Reading a series of minibinder mutants against a ChrR cupin-like protein

The target is a bacterial ChrR Cupin-like domain-containing protein.

Target sequence: MESSWKSFRVDPVSAPWEPARYNVVVEDGREYGRWRRVLRRHSHGLTVISRYKAPPGKAWKIVGKAPELGEEVFIMEGAYYNGSGRVIAGPGTFMFNAPGAVHGGICRDLTLFIHCCSGEPDELLSVDLVDFETKEDPPASGVQIAIAGK

Starting binder: MDYSNFTLEEFARLMAERFLAYMDAVLNGEDFSDEEIERIYEEYYEVREAFREFYERNFGPGGYVYFSD

This is the structural model for those sequences.
């Protein structure tokens, strides 16, 4: 794939938000769901910013399957929560999802920087909008690297 | 590069540091040429592929890694 050596890039501030496949709720003229902004594409991967937004009192409960060559996720804003309402990964967390890894989380207002090696995003196995109460706030930003499967 | 003596945490830390450099270059793109971004990406990609192979060899496919405090 040397012919695709030169990737394209867009200004991350001006890049358009593209609606994801689930914009499920409009309240008071506001849309909630998922959007993404494609920042780079080349033979080794796709780089995007993804943003989730849930209505007040609700959250997105998401189960996904990592793409064929895996993906890396960095939490820029917000957090993933467990079912008890506690933070399991906050801002500054770096995650690597191995190829085919089934992973999930609960999120409200979440912004992610994502790299997918295959150029394909993860496969969404389920997406539910649920009533949800947090039991803690996300920590302040910082770099965290988590090791799953302990 | 020789990763033979890396622990899982050391390996994951290096990969994350290279990823953060890539993220910075992409998000602050006016400070970086396309060639600089590609070099930073290639440095990250090398470690990323080594880490993926290490992880799959030691823990099998189908998981994720994140660093806890």
């Amino acid at each position: 794939m040397e012919s695709s050596w030169k990737s394209f890039r867009v200004d991350p501030v001006s890049a358009p938000w593209e609606p994801a496949r689930y914009n499920v709720v409009v309240e008071d003229g506001r849309e909630y769901g998922r959007w993404r902004r494609v920042l780079r594409r080349h033979s080794h991967g796709l780089t995007v910013i993804s943003r989730y937004k849930a209505p007040p009192g609700k959250a997105w409960k998401i189960v996904g399957k990592a793409p064929e060559l895996g993906e890396e996720v960095f939490i820029m804003e917000g957090a993933y929560y467990n079912g008890s309402g506690r933070v399991i990964a906050g801002p500054g967390t770096f995650m690597f999802n191995a190829p085919g890894a089934v992973h999930g989380g609960i999120c409200r207002d979440l912004t992610l920087f994502i790299h997918c090696c295959s150029g394909e995003p993860d496969e969404l196995l389920s997406v539910d909008l649920v009533d949800f109460e947090t039991k803690e706030d996300p920590p302040a930003s910082g770099v965290q690297i988590a090791i799953a499967g302990k | 590069m020789d990763y033979s003596n890396f622990t899982l945490e050391e390996f994951a830390r290096l990969m994350a540091e290279r990823f953060l450099a890539y993220m910075d270059a992409v998000l602050n793109g006016e400070d970086f040429s396309d060639e600089e971004i590609e070099r930073i990406y290639e440095e990250y990609y090398e470690v990323r592929e080594a880490f993926r192979e290490f992880y799959e060899r030691n823990f099998g496919p189908g998981g994720y890694v994140y660093f806890s405090d």

All structures and binding outcomes here are computed predictions rather than measurements.

The first mutant is Gly62Gln, in a binder loop where glycine only grazes the target's Ala98, Pro99 and Ala101. For predicted binding, the swap is inconsequential, so the starting design remains the incumbent. Glutamine reaches the target's Gly149, but the binder's Gly63 loses its backbone hydrogen bond to the target's Ala98, and the two effects may cancel.

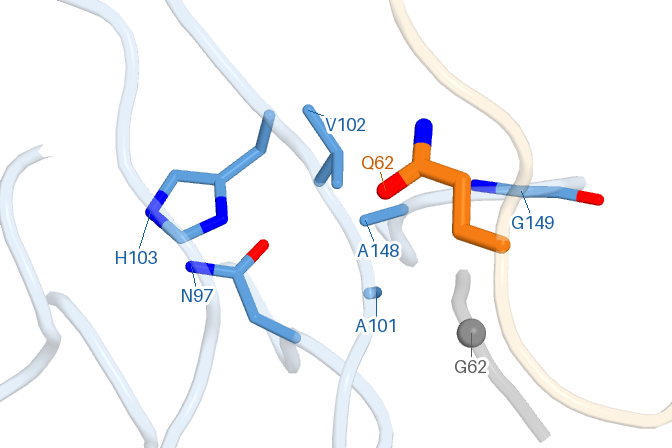
Gly62Gln near the target's Asn97, His103 and Gly149, with the old side chain gray, the new one orange and target residues blue. Throughout, dashed lines are the polar contacts of just the one model drawn; the text goes by what most predictions agree on, which may be fewer bonds.

Tyr22Thr + Ala25Asp changes the binder's first helix. Tyr22 hydrogen-bonds to the target's Arg40 and Thr47 and rests against both and Phe113, while Ala25 has no stable contact. In silico, affinity declines sharply relative to the incumbent. Neither new residue engages the target. Threonine is probably too short to replace the ring and its distant hydroxyl, though the aspartate could share the blame.

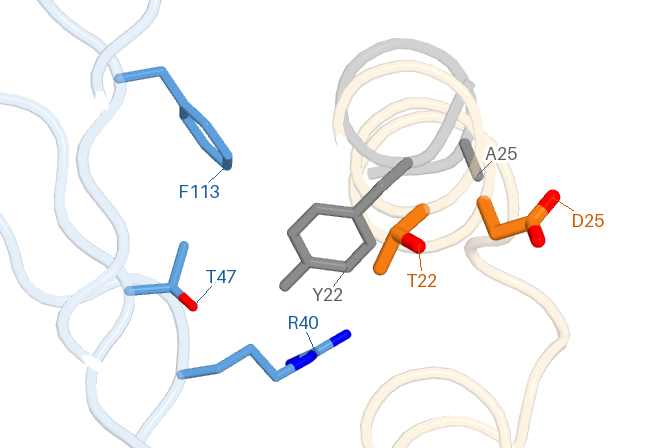
Tyr22Thr + Ala25Asp with the target's Arg40, Thr47 and Phe113.

Tyr41Arg + Arg48Lys sits in the second helix. Tyr41 lies against the target's His42, His44 and His115, hydrogen-bonding to His115 and the His44 backbone. Arg48 forms a salt bridge with the target's Glu72, touches Cys117 and hydrogen-bonds to the backbone of Leu69 and Gly70. Compared with the incumbent, this binder shows a large loss of predicted affinity. No reliable pose emerges, so new contacts cannot be read. Lysine keeps the charge but lacks arginine's spread of hydrogen-bond donors, and arginine is a poor substitute for an aromatic ring; either could matter.

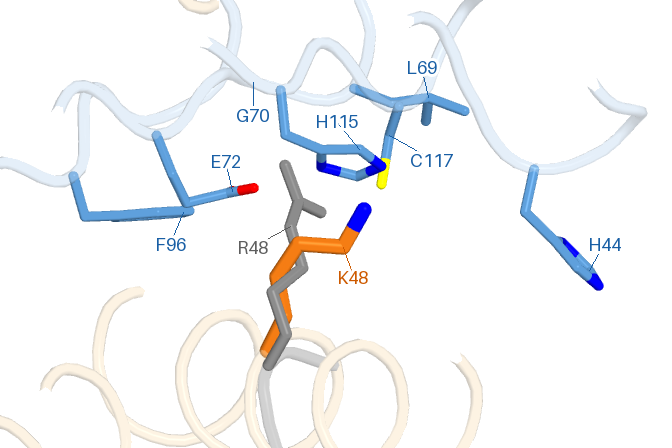
Arg48Lys overlaid on the earlier pose, with the target's Leu69, Gly70, Glu72 and Cys117.

In Leu8His + Val65Ile, both old residues touch the target's Ile147, Leu8 from the first helix and Val65 from the binder's strand, where it also pairs backbones with the target's Phe96. The computed consequence for complex formation is no real difference, and the incumbent stays. His8 has no lasting contact and Ile65 only brushes Phe96, suggesting the Ile147 contacts are dispensable.

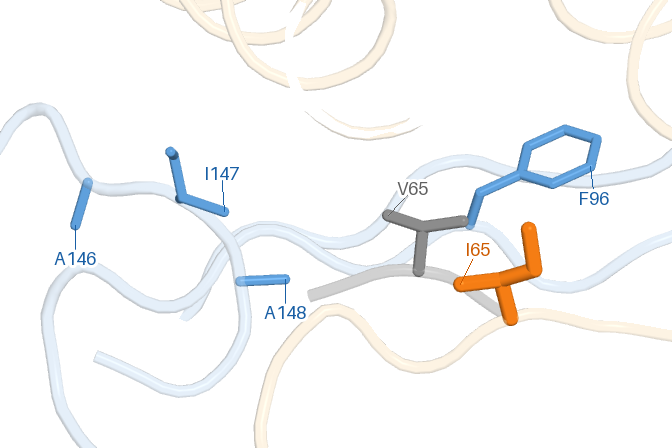
Val65Ile with the target's Phe96 and Ile147.

Tyr66Gly removes a strand side chain that lies against the target's Met95 and Ala148. Predicted binding holds, and the incumbent is kept. Glycine just skims the target's Gly104, the pose moves, and the backbone bonds from the binder's Gly63 and Val65 disappear. The binder's Tyr55 finds the target's Ile147, but the contacts don't fully explain this tolerance.

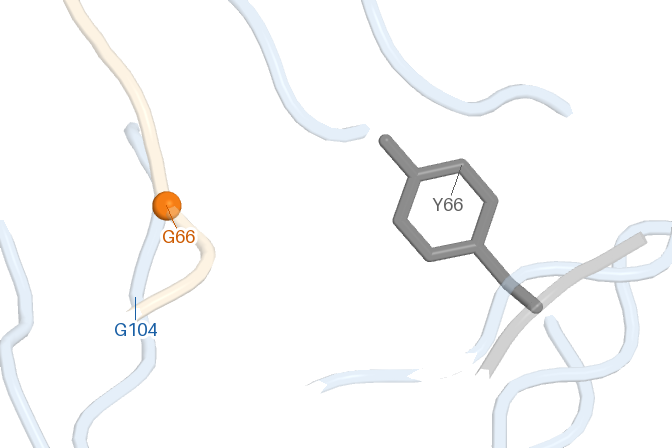
Tyr66Gly near the target's Gly104, with the old binder overlaid on the new pose.

Ser68Asn alters the binder's tail, where serine lightly touches the target's Ala146. Modelled recognition of the target is about equal to the incumbent's, so the swap is dropped. Asparagine finds no regular partner, and there was probably little to lose.

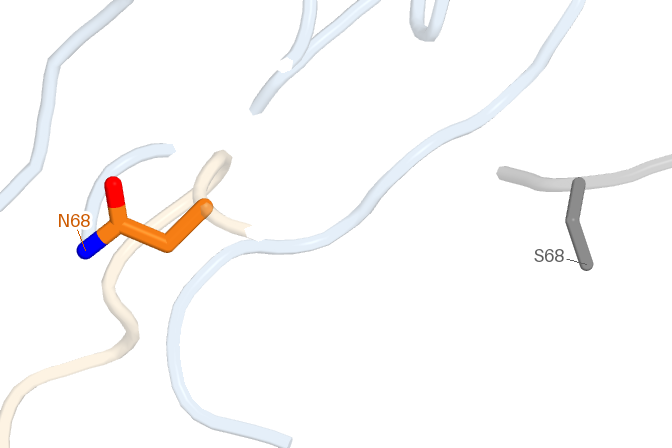
Ser68Asn, with the old binder overlaid on the new pose and no target residue close enough to draw.

Ala16Arg lengthens a first-helix residue that sits against the target's Phe94 and Ile145. For predicted binding, it is beneficial, and this mutant becomes the incumbent. Arginine keeps the Phe94 contact and adds a hydrogen bond to the backbone of the target's Gly92. Its aliphatic stem can cover the ring while its tip reaches a carbonyl, which plausibly explains the gain.

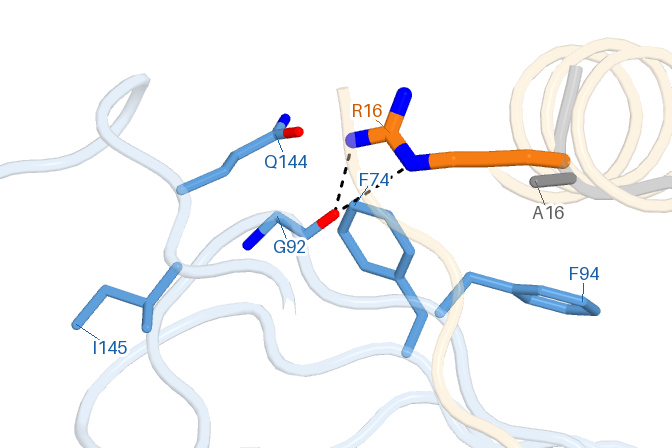
Ala16Arg with the target's Gly92, Phe94 and Ile145.

Next is Phe67Leu + Ser68Lys. In the incumbent, Phe67 both pairs backbones with the target's Phe94 and leans on it, while Ser68 has no stable contact. In silico, affinity improves, and both swaps are carried forward. Leucine preserves the Phe94 interactions. Lys68 hydrogen-bonds to the backbone of the target's Ile88, and lies against Gln144, pairing backbones with it. The tail looks better anchored, but this mutant cannot divide the credit.

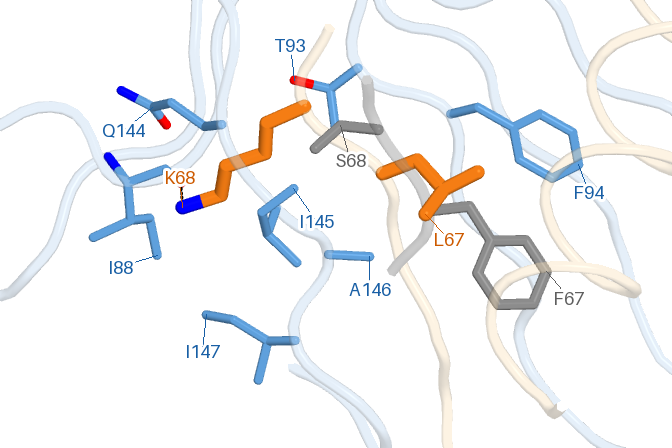
Phe67Leu + Ser68Lys with the target's Ile88, Phe94 and Gln144.

Val26Met + Leu67Asn replaces a first-helix valine touching the target's Leu39 and Phe113, along with the strand leucine on the target's Phe94. Against the incumbent, this binder shows a loss of predicted affinity. Methionine keeps valine's partners and adds the target's Arg40, but asparagine loses the backbone pairing and hardly meets Phe94, and the pose shifts. A polar amide on that hydrophobic patch is the likelier culprit.

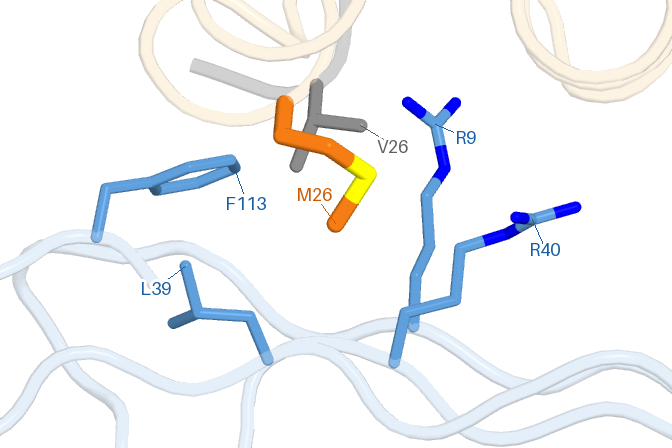
Val26Met with the target's Leu39, Arg40 and Phe113.

Glu42Arg reverses a second-helix charge that only grazes the target's His44. Computed complex formation is essentially unchanged, and the incumbent stands. Arginine settles against the target's Trp5 while the binder's Met23 lets go of it, so this looks like an even trade at the rim.

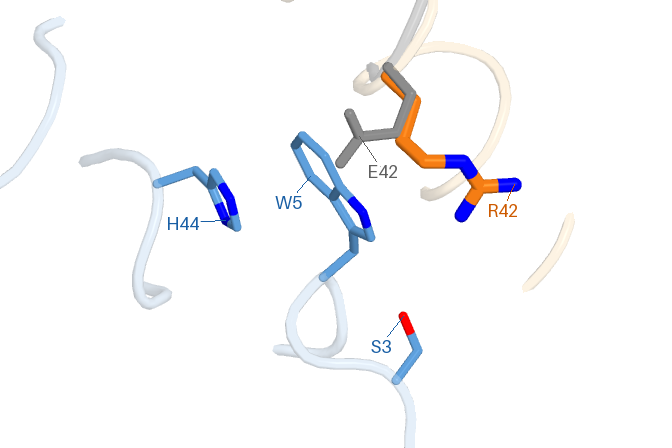
Glu42Arg with the target's Ser3, Trp5 and His44.

In Tyr64Gln + Asp69Glu, the strand tyrosine rests on the target's Asn97 and the terminal aspartate on the target's Val143. Binding is predicted to hold, and neither swap is kept. Glutamine hydrogen-bonds to Asn97 and also touches the target's His103, while glutamate just brushes the target's Gly92. An amide seems an adequate substitute for the ring beside these polar partners.

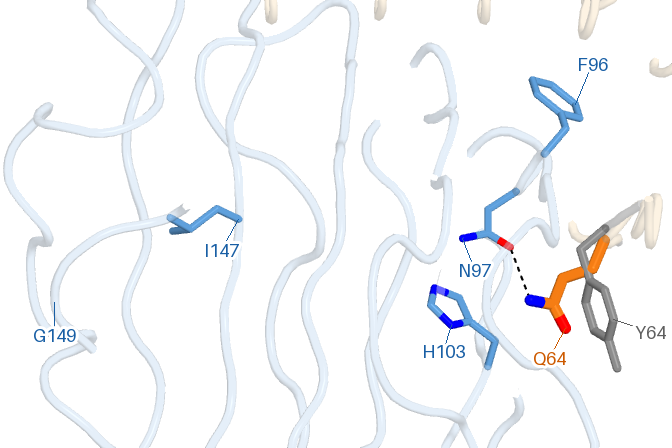
Tyr64Gln with the target's Asn97 and His103.

Leu27Ile + Gly62Trp changes a first-helix leucine touching the target's Phe8 and Phe113, and the loop glycine, which now pairs backbones with the target's Pro99. Modelled recognition is poorer than the incumbent's. Isoleucine contacts the target's Met76 and Phe113, and tryptophan lands on Phe96 and Ala98 without the backbone bond. The pose shifts, and the binder's Tyr22 stops resting on the target's Arg40 and Thr47. Either swap could be disturbing that anchor.

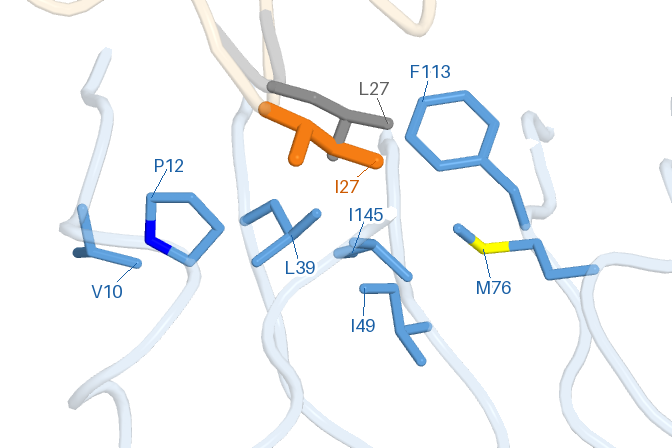
Leu27Ile with the target's Val10, Met76 and Phe113.

Tyr44Val + Gly62Ser pairs another swap at that glycine with one in the second helix, where Tyr44 hydrogen-bonds to the target's Glu72 and His115. For predicted binding, the pair is harmful. Valine scarcely reaches Glu72, serine loses the bond to the target's Pro99, and the pose moves. Since glutamine was tolerated at position 62, I suspect the missing tyrosine hydroxyl, although that test used an earlier design.

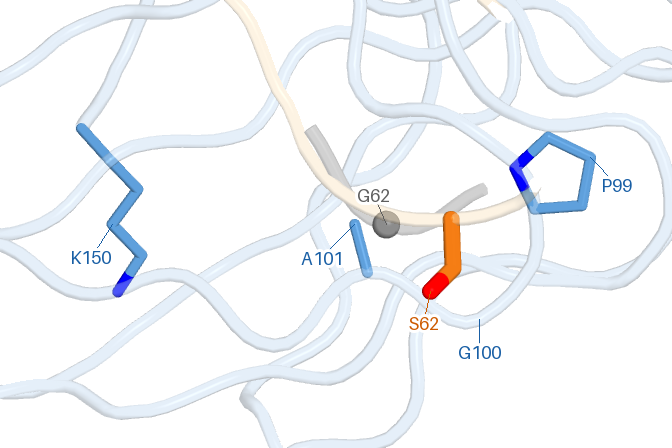
Gly62Ser with the target's Pro99, Gly100 and Ala101.

Lys68Ser + Asp69Ala shortens the tail side chains. Lys68 bonds to the target's Ile88 and Gln144 backbones, and Asp69 touches the target's Val143. In silico, affinity is on par with the incumbent, which stays. Serine retains only a contact with Gln144, but alanine gains a backbone bond to the target's Gly92. Either that compensates or the lysine was never essential.

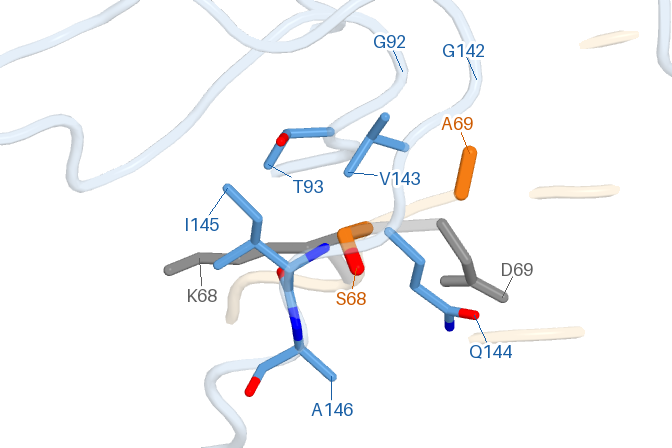
Lys68Ser + Asp69Ala with the target's Gly92, Val143 and Gln144.

Arg52Ala trims a second-helix side chain lying across the target's Leu69, Phe96 and Pro99. This binder shows no real change in predicted affinity and does not replace the incumbent. Alanine still touches Phe96, so the rest of the arginine apparently adds little.

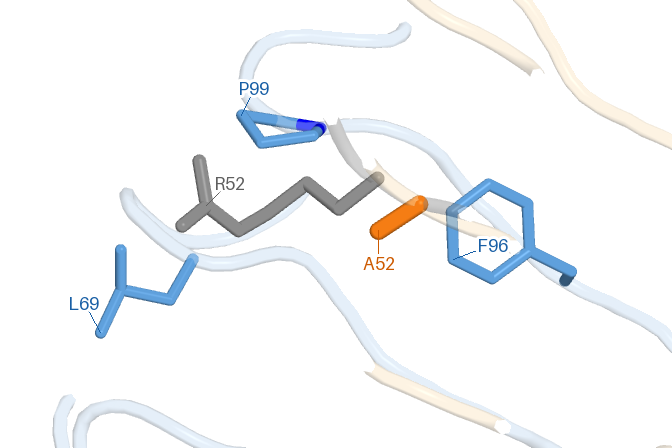
Arg52Ala with the target's Leu69, Phe96 and Pro99.

Tyr22Leu + Glu30Trp revisits the tyrosine bonded to the target's Arg40 and Thr47, and replaces a loop glutamate with no stable contact. The computed consequence for complex formation is a large loss. Leucine only skims the target's His115, tryptophan lies on the target's Arg9, and the pose shifts. Both mutants lacking Tyr22 fare very poorly with different accompanying swaps, which points to the tyrosine. Hydrophobic bulk alone seems insufficient here.

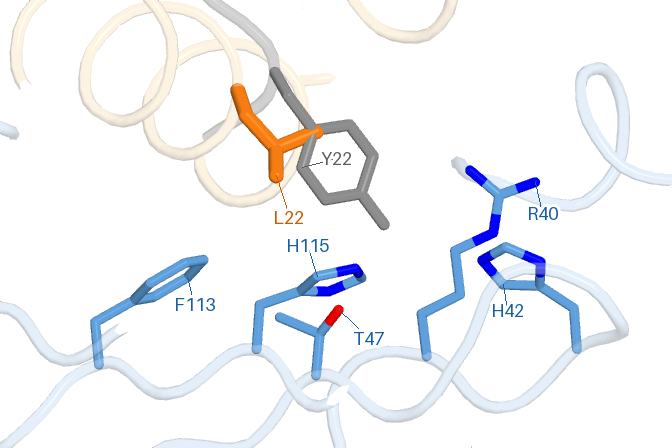
Tyr22Leu with the target's Arg40, Thr47, Phe113 and His115.

Glu56Ile + Leu67Val changes a second-helix glutamate resting on the target's Pro99 and the strand leucine on the target's Phe94. Predicted binding holds, leaving the incumbent in place. Both new residues keep those contacts, including the backbone pairing. With phenylalanine, leucine and valine all workable at position 67, hydrophobic character probably matters more than size.

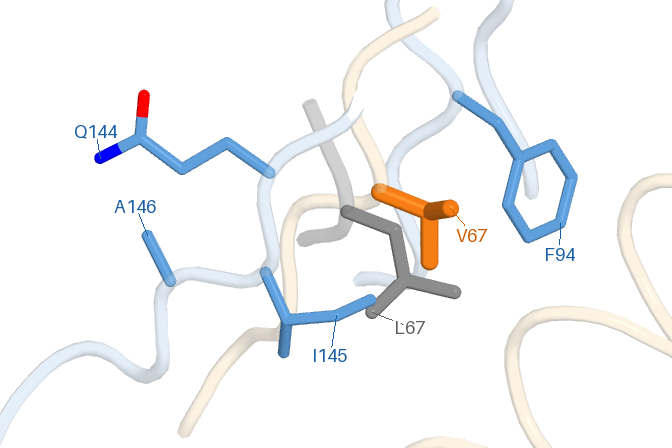
Leu67Val with the target's Phe94 and Ile145.

In Gly29Pro + Tyr66Ile, the loop glycine has no stable contact, while Tyr66 touches the target's Ala89, Thr93 and Met95 and pairs backbones with Ala146. Modelled recognition improves, making this the new incumbent. Proline makes no lasting contact and isoleucine keeps only Met95, but the binder's Leu27 gains a backbone bond and packing with the target's Val10. Proline may stiffen the neighbouring loop, and β-branched isoleucine suits a strand; neither effect is isolated.

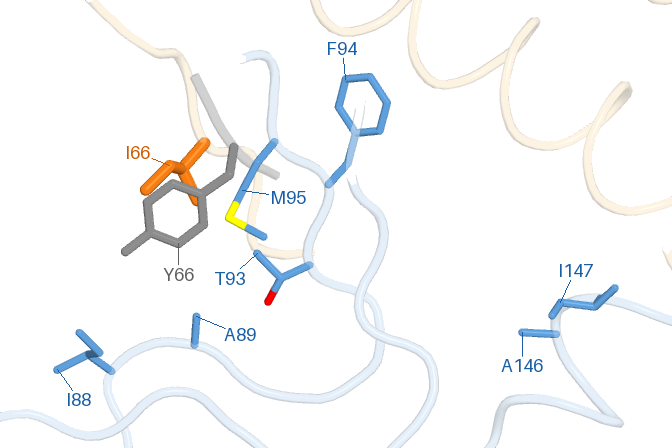
Tyr66Ile with the target's Ala89, Thr93 and Met95.

That mutant is the best overall, carrying Ala16Arg + Gly29Pro + Tyr66Ile + Phe67Leu + Ser68Lys. It is predicted to bind far better than the start, with a confidently modelled interface.

Final binder: MDYSNFTLEEFARLMRERFLAYMDAVLNPEDFSDEEIERIYEEYYEVREAFREFYERNFGPGGYVILKD

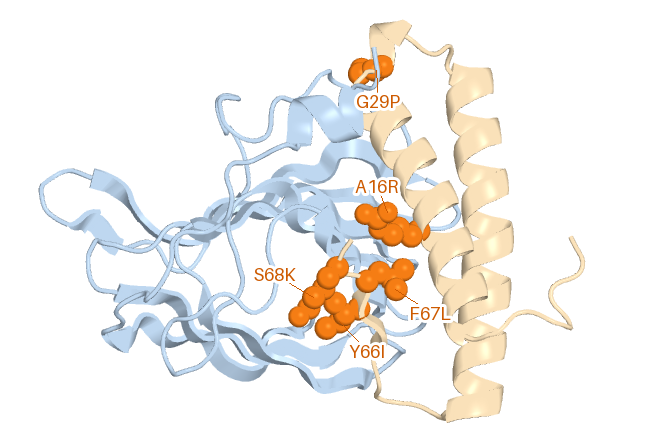
The final complex, target pale blue and binder pale orange, with side chains that differ from the start as orange spheres.

The predictions favor keeping the binder's Tyr22, with its ring against the target's Arg40 and Phe113 and its hydroxyl at Thr47. They also favor the binder's Tyr41, Tyr44 and Arg48 facing the target's histidines and Glu72, though none was changed alone. The binder's Met15, Phe19, Leu20 and Met23 cover the target's Phe74, Phe94, Phe96 and Phe113 between them, but were never tested.

Arginine at binder position 16 is the only isolated gain, although its bond to the target's Gly92 is absent from the final model. The binder's strand pairs with the target's Phe94 and Phe96, and appears to want a hydrophobic side chain at 67. Binder positions 42, 52, 56, 64, 68 and 69 look forgiving.

On these predictions, avoid trading the tyrosines at 22, 41 and 44 for side chains without the ring and hydroxyl, assuming lysine can replace Arg48, or putting a small polar residue at 67. Be wary too of combining Gly62 swaps with changes to the helices' contact residues.